Fitting a minibinder to an oily patch on a (d)CMP kinase

A patch of oily side chains bordered by exposed backbone asks two things of a binder. It must cover the greasy surface without crowding it, and any backbone polar group it buries needs a partner to replace water. Our site, on the (d)CMP kinase from Kineothrix, poses both problems across a helix, neighboring strands and their loops. Every structure and binding outcome here comes from computation rather than measurement.

The target, possibly one domain of the enzyme: MAIDGNCGSGKSTLASLIAKVYECNLFHMDHYFLRPGQKTESRLKEAGGNVDYDRFSREIIGGLASRRGFWYRIYDCKNQVLGRPVPVSPQKINIVEGSYSMHPAFRCHYDLRIFLRIEEEEQQRRILERNGALMLKRFLDEWIPLENQYFQELSVEKQCDLVFLG

The starting binder, 88 residues long: GKIIEILKKLQKATTEEEVEKILKELIEETDDKEEILLFFIIGGYMMSSKKMKKLLQVMLETLIENYGDDNDEKTEKLIKMFMELLKQ

Here is the predicted structure of the unmutated complex.
Amino acid sequence: MAIDGNCGSGKSTLASLIAKVYECNLFHMDHYFLRPGQKTESRLKEAGGNVDYDRFSREIIGGLASRRGFWYRIYDCKNQVLGRPVPVSPQKINIVEGSYSMHPAFRCHYDLRIFLRIEEEEQQRRILERNGALMLKRFLDEWIPLENQYFQELSVEKQCDLVFLG
Amino acid sequence: GKIIEILKKLQKATTEEEVEKILKELIEETDDKEEILLFFIIGGYMMSSKKMKKLLQVMLETLIENYGDDNDEKTEKLIKMFMELLKQ
């Protein structure tokens, strides 16, 4: 299952509600941003290029396809640290949550694809409340435009089974 | 599966009667309780996001009426989830 959508749209909330009822694995796309040595100018211009989709495909998609326990690593982009291996046990429900979840490299593997929308004004309000005014400026100037390029160039909403307001 | 098509109908519903009909269709056409519970999670979040408390209440009432006597942890958690959504 993939839950994609605009920043601040409630993707984590929906994922958490499912996880409260079901035993499931929850994977976050923000654990898979590029490491500094991977950031080239051409890669950052590519739609969805700020995600290490090769590592995600190898670790998460490959691990889930094995139907066995596996390990993956979380990249903490704030501290620029690739974490220790995290064990994953097989579960019936597996959730990939976050913007870029529907990247073409792996979107064909989902049984259910959800896109959560949010209006611009409400998005800014939620980001301000969550992250503060300084970070809101970073979101508006940098991260939201990158996400919007991804959504538009790769027709992300059109590829989803469900599209609704989060 | 079929829950996706029924969820699309739920997304368009605006009246309590429409929701009741959709939930009846769900229960009659789906014999997998796990898929039914997933429908209620996604559908409940959808109605909560639209701030459609009347429709969310119909969903809760239907859930209790059809599954409230089931002694399983997932159903209890789902009922609690709906009660929390209605508080908002």

Binder helix 3 runs through the middle of the site. Helix 1 lies by the target's D161 to F164, and helix 5 by its L17, V21 and Y22. Mutations always refer to the binder, and each variant is made from the running best and compared with it.

We begin with K8R+Q11N on helix 1. K8 only grazes target D161 and L162, while Q11 hydrogen-bonds to the backbone of target V163 and rests on F164. Predicted binding improves. R8 now bonds to the D161 backbone, and the shorter N11 keeps the V163 bond while giving up F164. The added hydrogen bond is a plausible reason, though the two mutations cannot be separated. This becomes the running best.

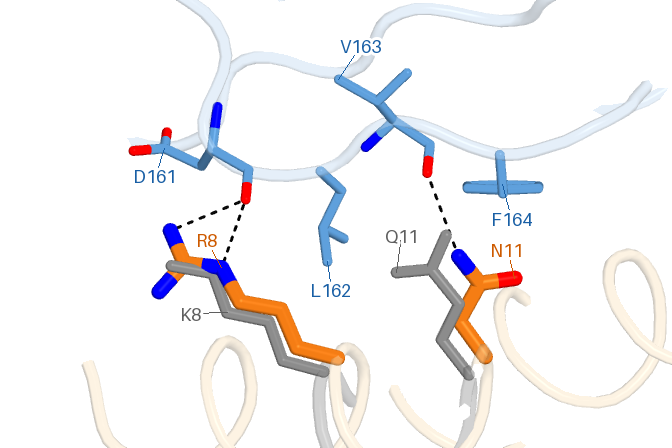
K8R+Q11N beside target D161 to F164, with old side chains gray, new ones orange and target residues blue. Here and below, any dashes link polar atoms that lie close in one sampled model; the discussion ignores those that don't recur across predictions.

Next comes E34V+S49W, at opposite ends of helix 3. E34 makes a backbone hydrogen bond with target Y22, and S49 bonds to the backbone of target L165 and touches G166. Checked in silico, this looks like a major downgrade. No reliable binding pose emerges. Tryptophan may be too big for the serine's spot, but either mutation could be responsible.

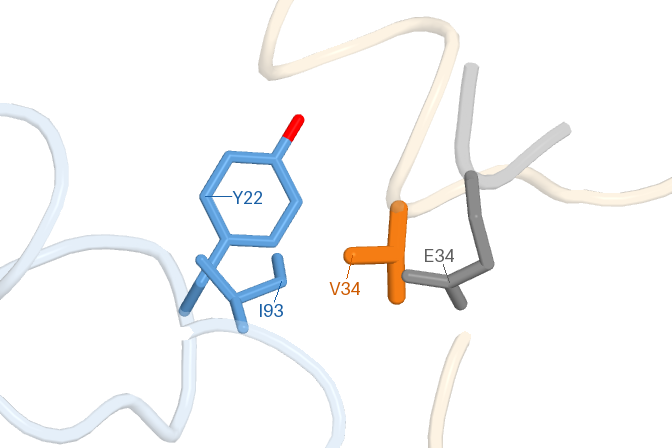
E34V near target Y22 and I93.

In N11M+L38I, the outgoing N11 holds the bond to target V163, while L38 touches target M1 and makes a backbone bond with Y22. The mutant's predicted binding is diminished. M11 lies against F164, I38 just leans on Y22, and both hydrogen bonds are gone. Methionine's side chain cannot donate a hydrogen bond as an amide does, which may account for part of the loss.

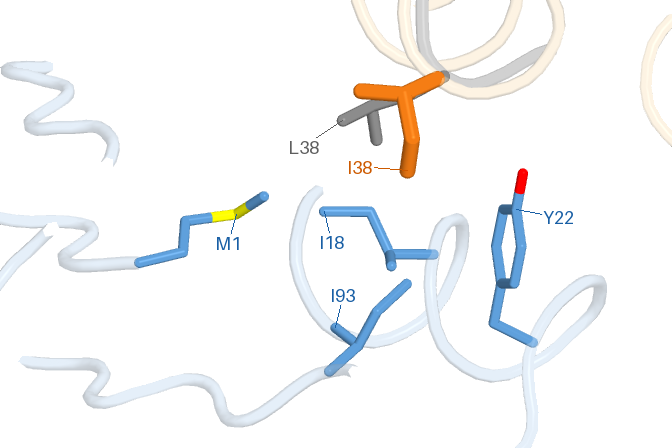
L38I among target M1, I18, Y22 and I93.

Y45T+S49I changes the serine by target L165 and G166 along with a tyrosine that bonds to the backbone of target G10 and contacts T13, L14, L17, L116, F164 and G166. This variant is computed to be by far the weaker binder. T45 reaches only L14 and L17, I49 only G166, and neither keeps its hydrogen bond. Threonine has a hydroxyl too, but probably lacks the reach and bulk to stand in for tyrosine.

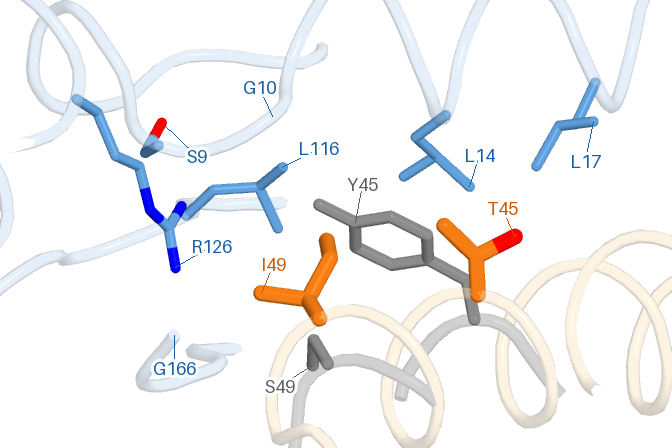
Y45T+S49I near target G10, L14, L17, L116 and G166.

I42E+Y45L replaces that same tyrosine and an isoleucine that sits against target F164. Honestly, the prediction looks like a big step backward. The binder finds no dependable placement. Burying a carboxylate among oily residues should be costly, and leucine lacks the tyrosine's ring and hydroxyl, so both are suspects.

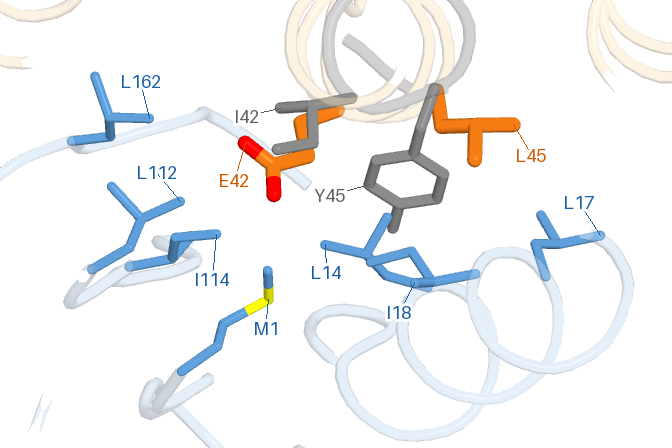
I42E+Y45L near target L14, L17, I18, I114 and L162.

With L37M+K74I, we change a leucine that brushes target Y22 and a lysine that lies across target V21 and Y22. Predicted binding holds. M37 is just as peripheral and I74 covers the same pair, though binder L38 loses its backbone bond with Y22. The lysine presumably contributes through its carbon chain, which isoleucine can imitate. The running best stays.

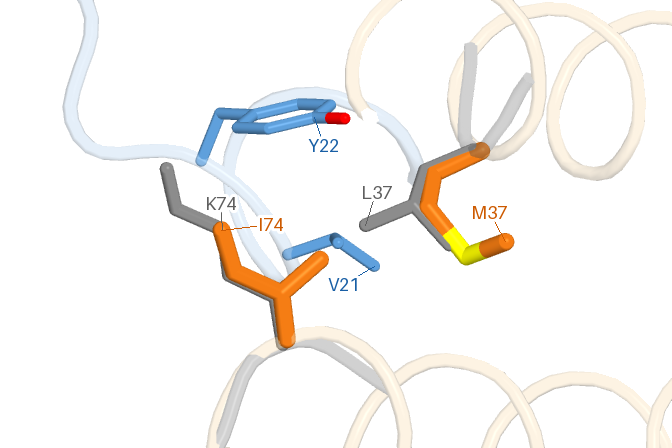
L37M+K74I beside target V21 and Y22.

R8Q+M81F alters the arginine bonded to target D161 and a methionine resting on target L17. In silico, it looks like a downgrade. Q8 keeps the backbone bond and adds L162, and F81 still meets L17. Elsewhere, though, binder I4, I42 and Y45 lose target L162, F164 and L116, respectively. Perhaps the rigid ring nudges the binder out of position.

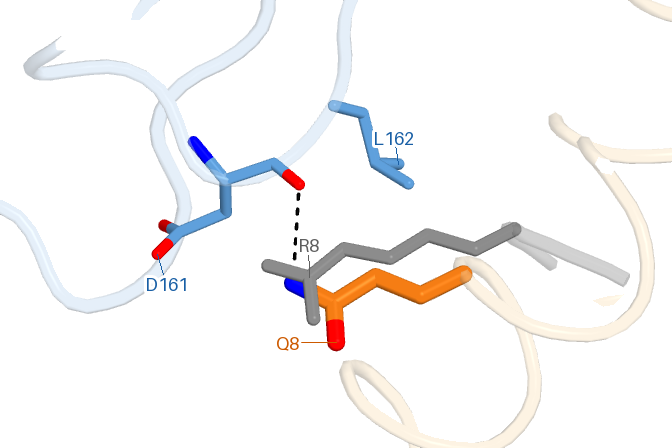
R8Q beside target D161 and L162.

I42L+M81Y revisits the residues touching target F164 and L17, respectively. Modelled binding is sharply diminished. L42 actually gains target L14 and I114, and Y81 stays on L17, but binder Y45 loses target T13, L17 and G166. The new leucine shape or another ring at 81 may unseat the tyrosine. More contacts at one position need not mean a better interface.

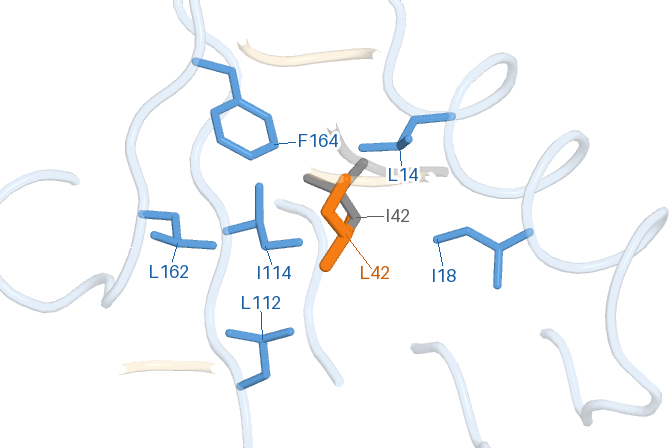
I42L among target L14, I114, L162 and F164.

E34W+Y45L removes the glutamate with the backbone bond to target Y22 and the tyrosine reaching to target G10. Against the running best, it is predicted to be much the weaker binder. No trustworthy pose is found. Y45L is shared with an earlier variant that ended the same way, which points toward losing the tyrosine without clearing the tryptophan.

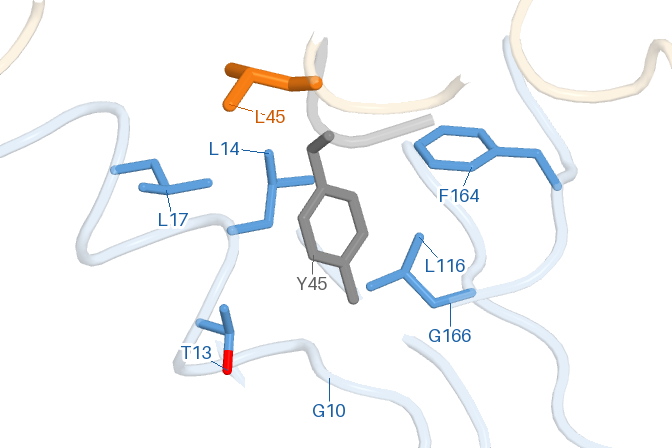
Y45L, overlaid on the earlier design's pose, near target G10, T13, L14, L17 and F164.

L78V+M81I works on helix 5, where L78 hardly reaches target V21 and M81 rests on target L17. Honestly, this mutant looks like an improvement in the prediction. V78 now nestles against V21 and I81 keeps L17. Binder M46 gains target L162, while I4 loses it and Y45 loses L116. Compact, branched side chains may let the helices sit together more snugly. Both mutations join K8R+Q11N in the running best.

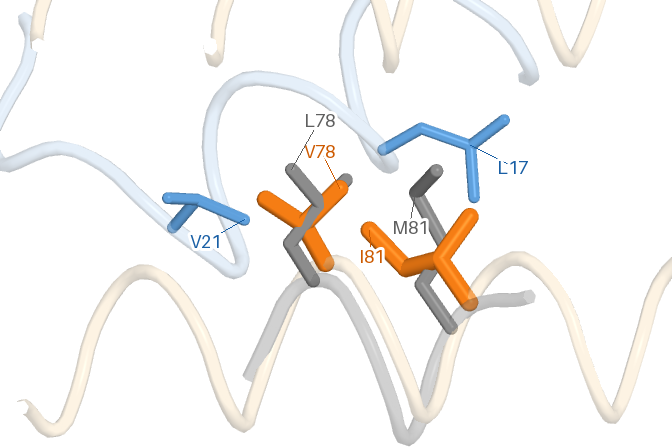
L78V+M81I facing target L17 and V21.

In M46Y+K74M, the methionine being replaced touches target L162 and F164, and the lysine covers target V21 and Y22. Predicted binding worsens greatly. M74 keeps both partners, but Y46 keeps only F164. Binder Y45 loses target F164 and G166, and binder K77 loses a bond it had formed to the backbone of target K20. Since isoleucine was tolerated at 74, crowding by the ring at 46 seems the likelier cause.

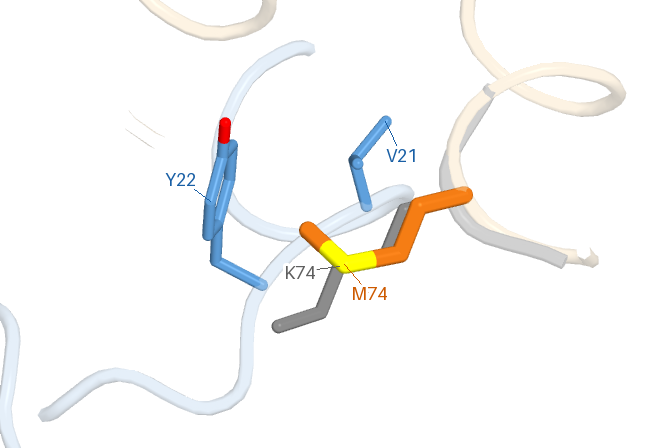
K74M beside target V21 and Y22.

N11L+S49I swaps the asparagine bonded to target V163 and the serine, which by now only touches target G166. The computational check suggests a downgrade. Both new side chains contact F164, and I49 keeps G166, but the V163 bond disappears. Binder Y45 also loses G166, and M46 loses target L162. Extra grease apparently does not repay these losses.

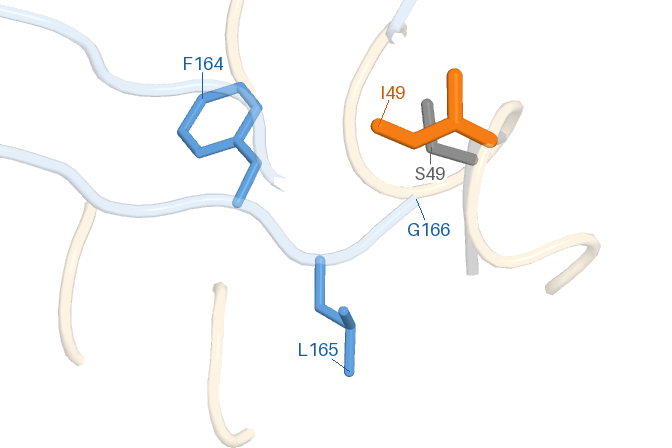
S49I near target F164, L165 and G166.

E34K+L37V returns to target Y22, which makes a backbone bond with E34 and is only skimmed by L37. Predicted binding is preserved. K34 turns to target I93 and V37 settles on Y22, while binder L38 and I41 shed some contacts. That even a charge reversal passes suggests the glutamate's charge matters little. The mutations are not kept.

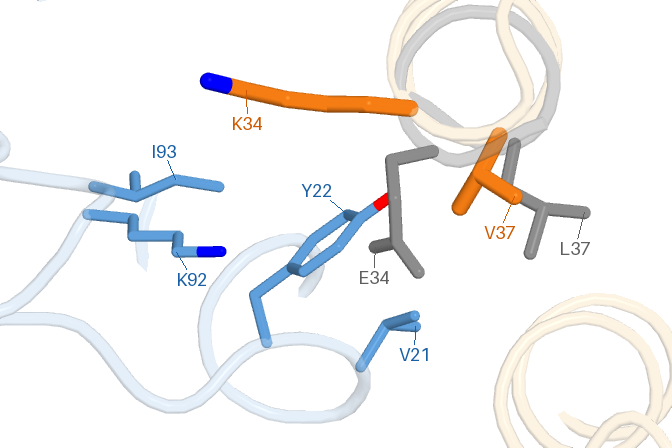
E34K+L37V near target V21, Y22, K92 and I93.

L38M+S49Q changes a leucine now touching target I18 and Y22, with a backbone bond to the latter, and the serine by target G166. The variant is modelled as neither stronger nor weaker. M38 keeps those interactions and adds target M1, and Q49 stays on G166. Binder Y45 loses G166 and K77 loses its bond to target K20, so gains and losses may cancel. The running best is unchanged.

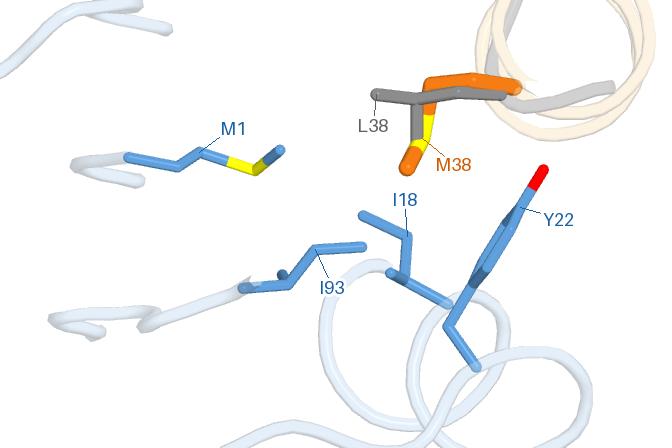
L38M among target M1, I18, Y22 and I93.

E34Y+I81V replaces the glutamate bonded to target Y22 and trims the isoleucine on target L17. Honestly, the prediction looks like a wash. Y34 keeps the backbone bond and lies against Y22 and I93, V81 still reaches L17, and binder K77 lets go of target K20. There seems to be room for a ring at 34, and valine appears sufficient at 81. Neither is carried forward.

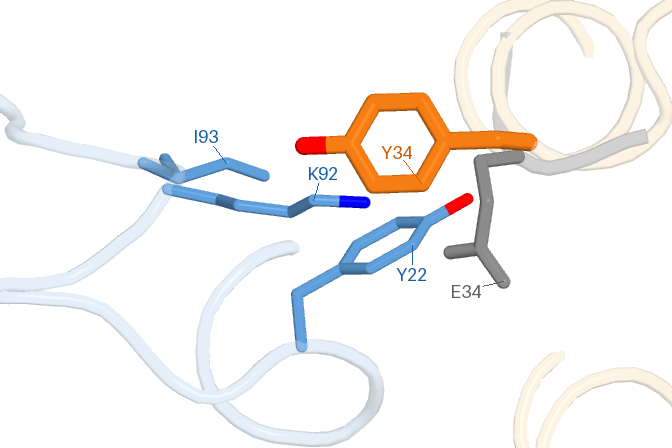
E34Y near target Y22, K92 and I93.

E34I+L38V changes both residues that make backbone bonds with target Y22, including the leucine on target I18. Computed binding holds. Both new side chains touch Y22 without those bonds, and I18 is lost, as is binder K77's bond to target K20. However, binder K33 picks up a backbone bond with Y22, and R8 forms a salt bridge with target D161. These may compensate, and the running best stays.

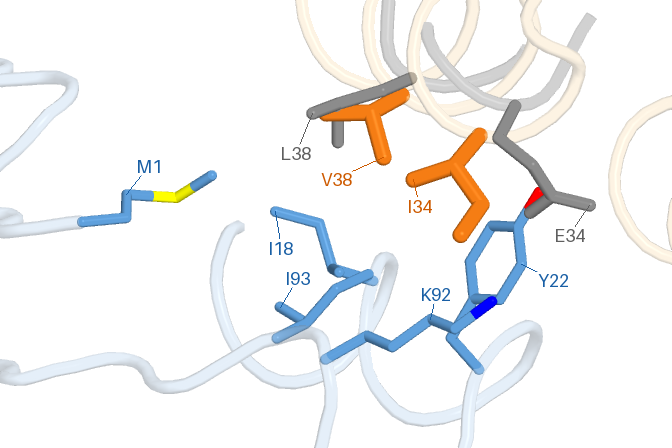
E34I+L38V near target M1, I18, Y22 and I93.

I42Q+Y45H puts polar side chains in place of the isoleucine on target F164 and the tyrosine spanning target G10, T13, L14, L17, F164 and G166. In silico, it looks like a severe downgrade. The pose is too uncertain to interpret. Histidine is aromatic but shorter than tyrosine, and both replacements probably suit this oily center poorly.

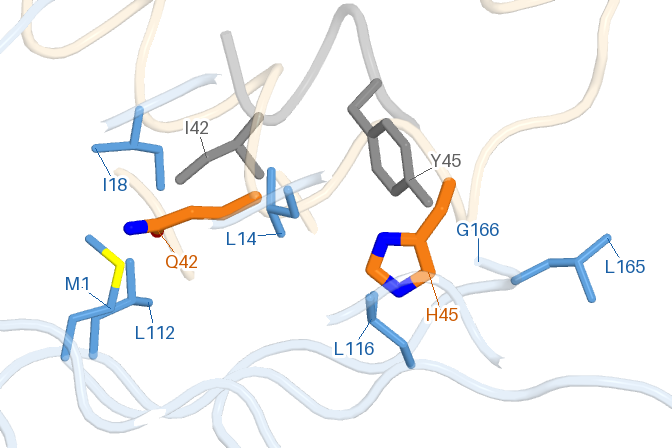
I42Q+Y45H, overlaid on the earlier design's pose, near target L14, I18, L112, L116 and G166.

N11F+K77R alters two backbone bonders: N11 to target V163, and K77 to target K20, with K77 also touching V21. The mutant's expected binding is diminished. F11 meets target F164 and R77 keeps V21, but both bonds vanish, and binder I42, Y45 and M46 each lose a contact. As with methionine and leucine at 11, an oily contact seems a poor trade for the hydrogen bond.

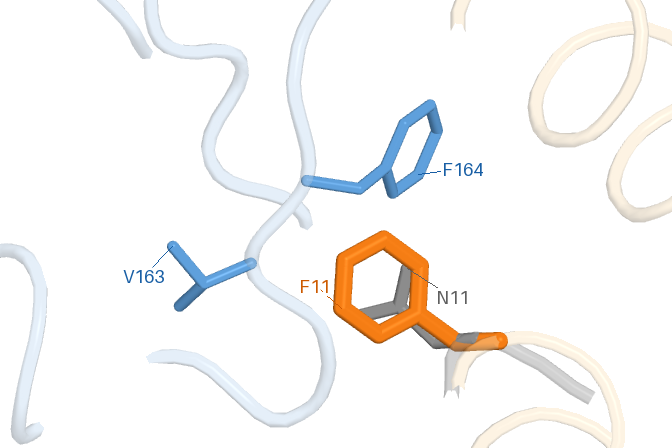
N11F beside target V163 and F164.

The best design overall carries K8R+Q11N+L78V+M81I. It is predicted to bind better than the start, with a confidently modelled interface.

Its sequence: GKIIEILRKLNKATTEEEVEKILKELIEETDDKEEILLFFIIGGYMMSSKKMKKLLQVMLETLIENYGDDNDEKTEKVIKIFMELLKQ

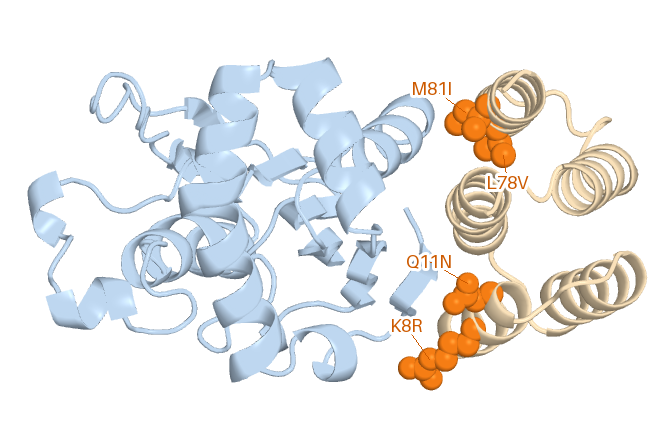
The whole final complex, with the target pale blue, the binder pale orange and the side chains that differ from the start as orange spheres.

So what does this target want? Mutations always came in pairs, so lessons about single positions are inferences. The predictions favor keeping the center of binder helix 3 intact: Y45 to bond with the target's G10 backbone and cover L14, L17 and F164, I42 on F164, and a flexible M46 on L162 and F164. Every variant that changed one of these three fared far worse. Beside them, binder I41 covers target L17, I18, V21 and Y22.

On helix 1, the predictions favor hydrogen-bond donors, R8 and N11, facing the target backbone at D161 and V163, with binder I4 and L7 supplying oily contacts nearby. On helix 5, they favor compact branched residues, valine at 78 and isoleucine or valine at 81, against target V21 and L17, with binder K77 reaching the target's K20 backbone.

Binder positions 34, 37, 38 and 74, around target Y22, accept several substitutions without a predicted gain, and 49 looks safest as serine or glutamine. The choices to avoid, by these predictions, are oily residues at 11, rings at 46 or 81, large hydrophobic residues at 49, polar or charged residues at 42, and above all giving up the tyrosine at 45.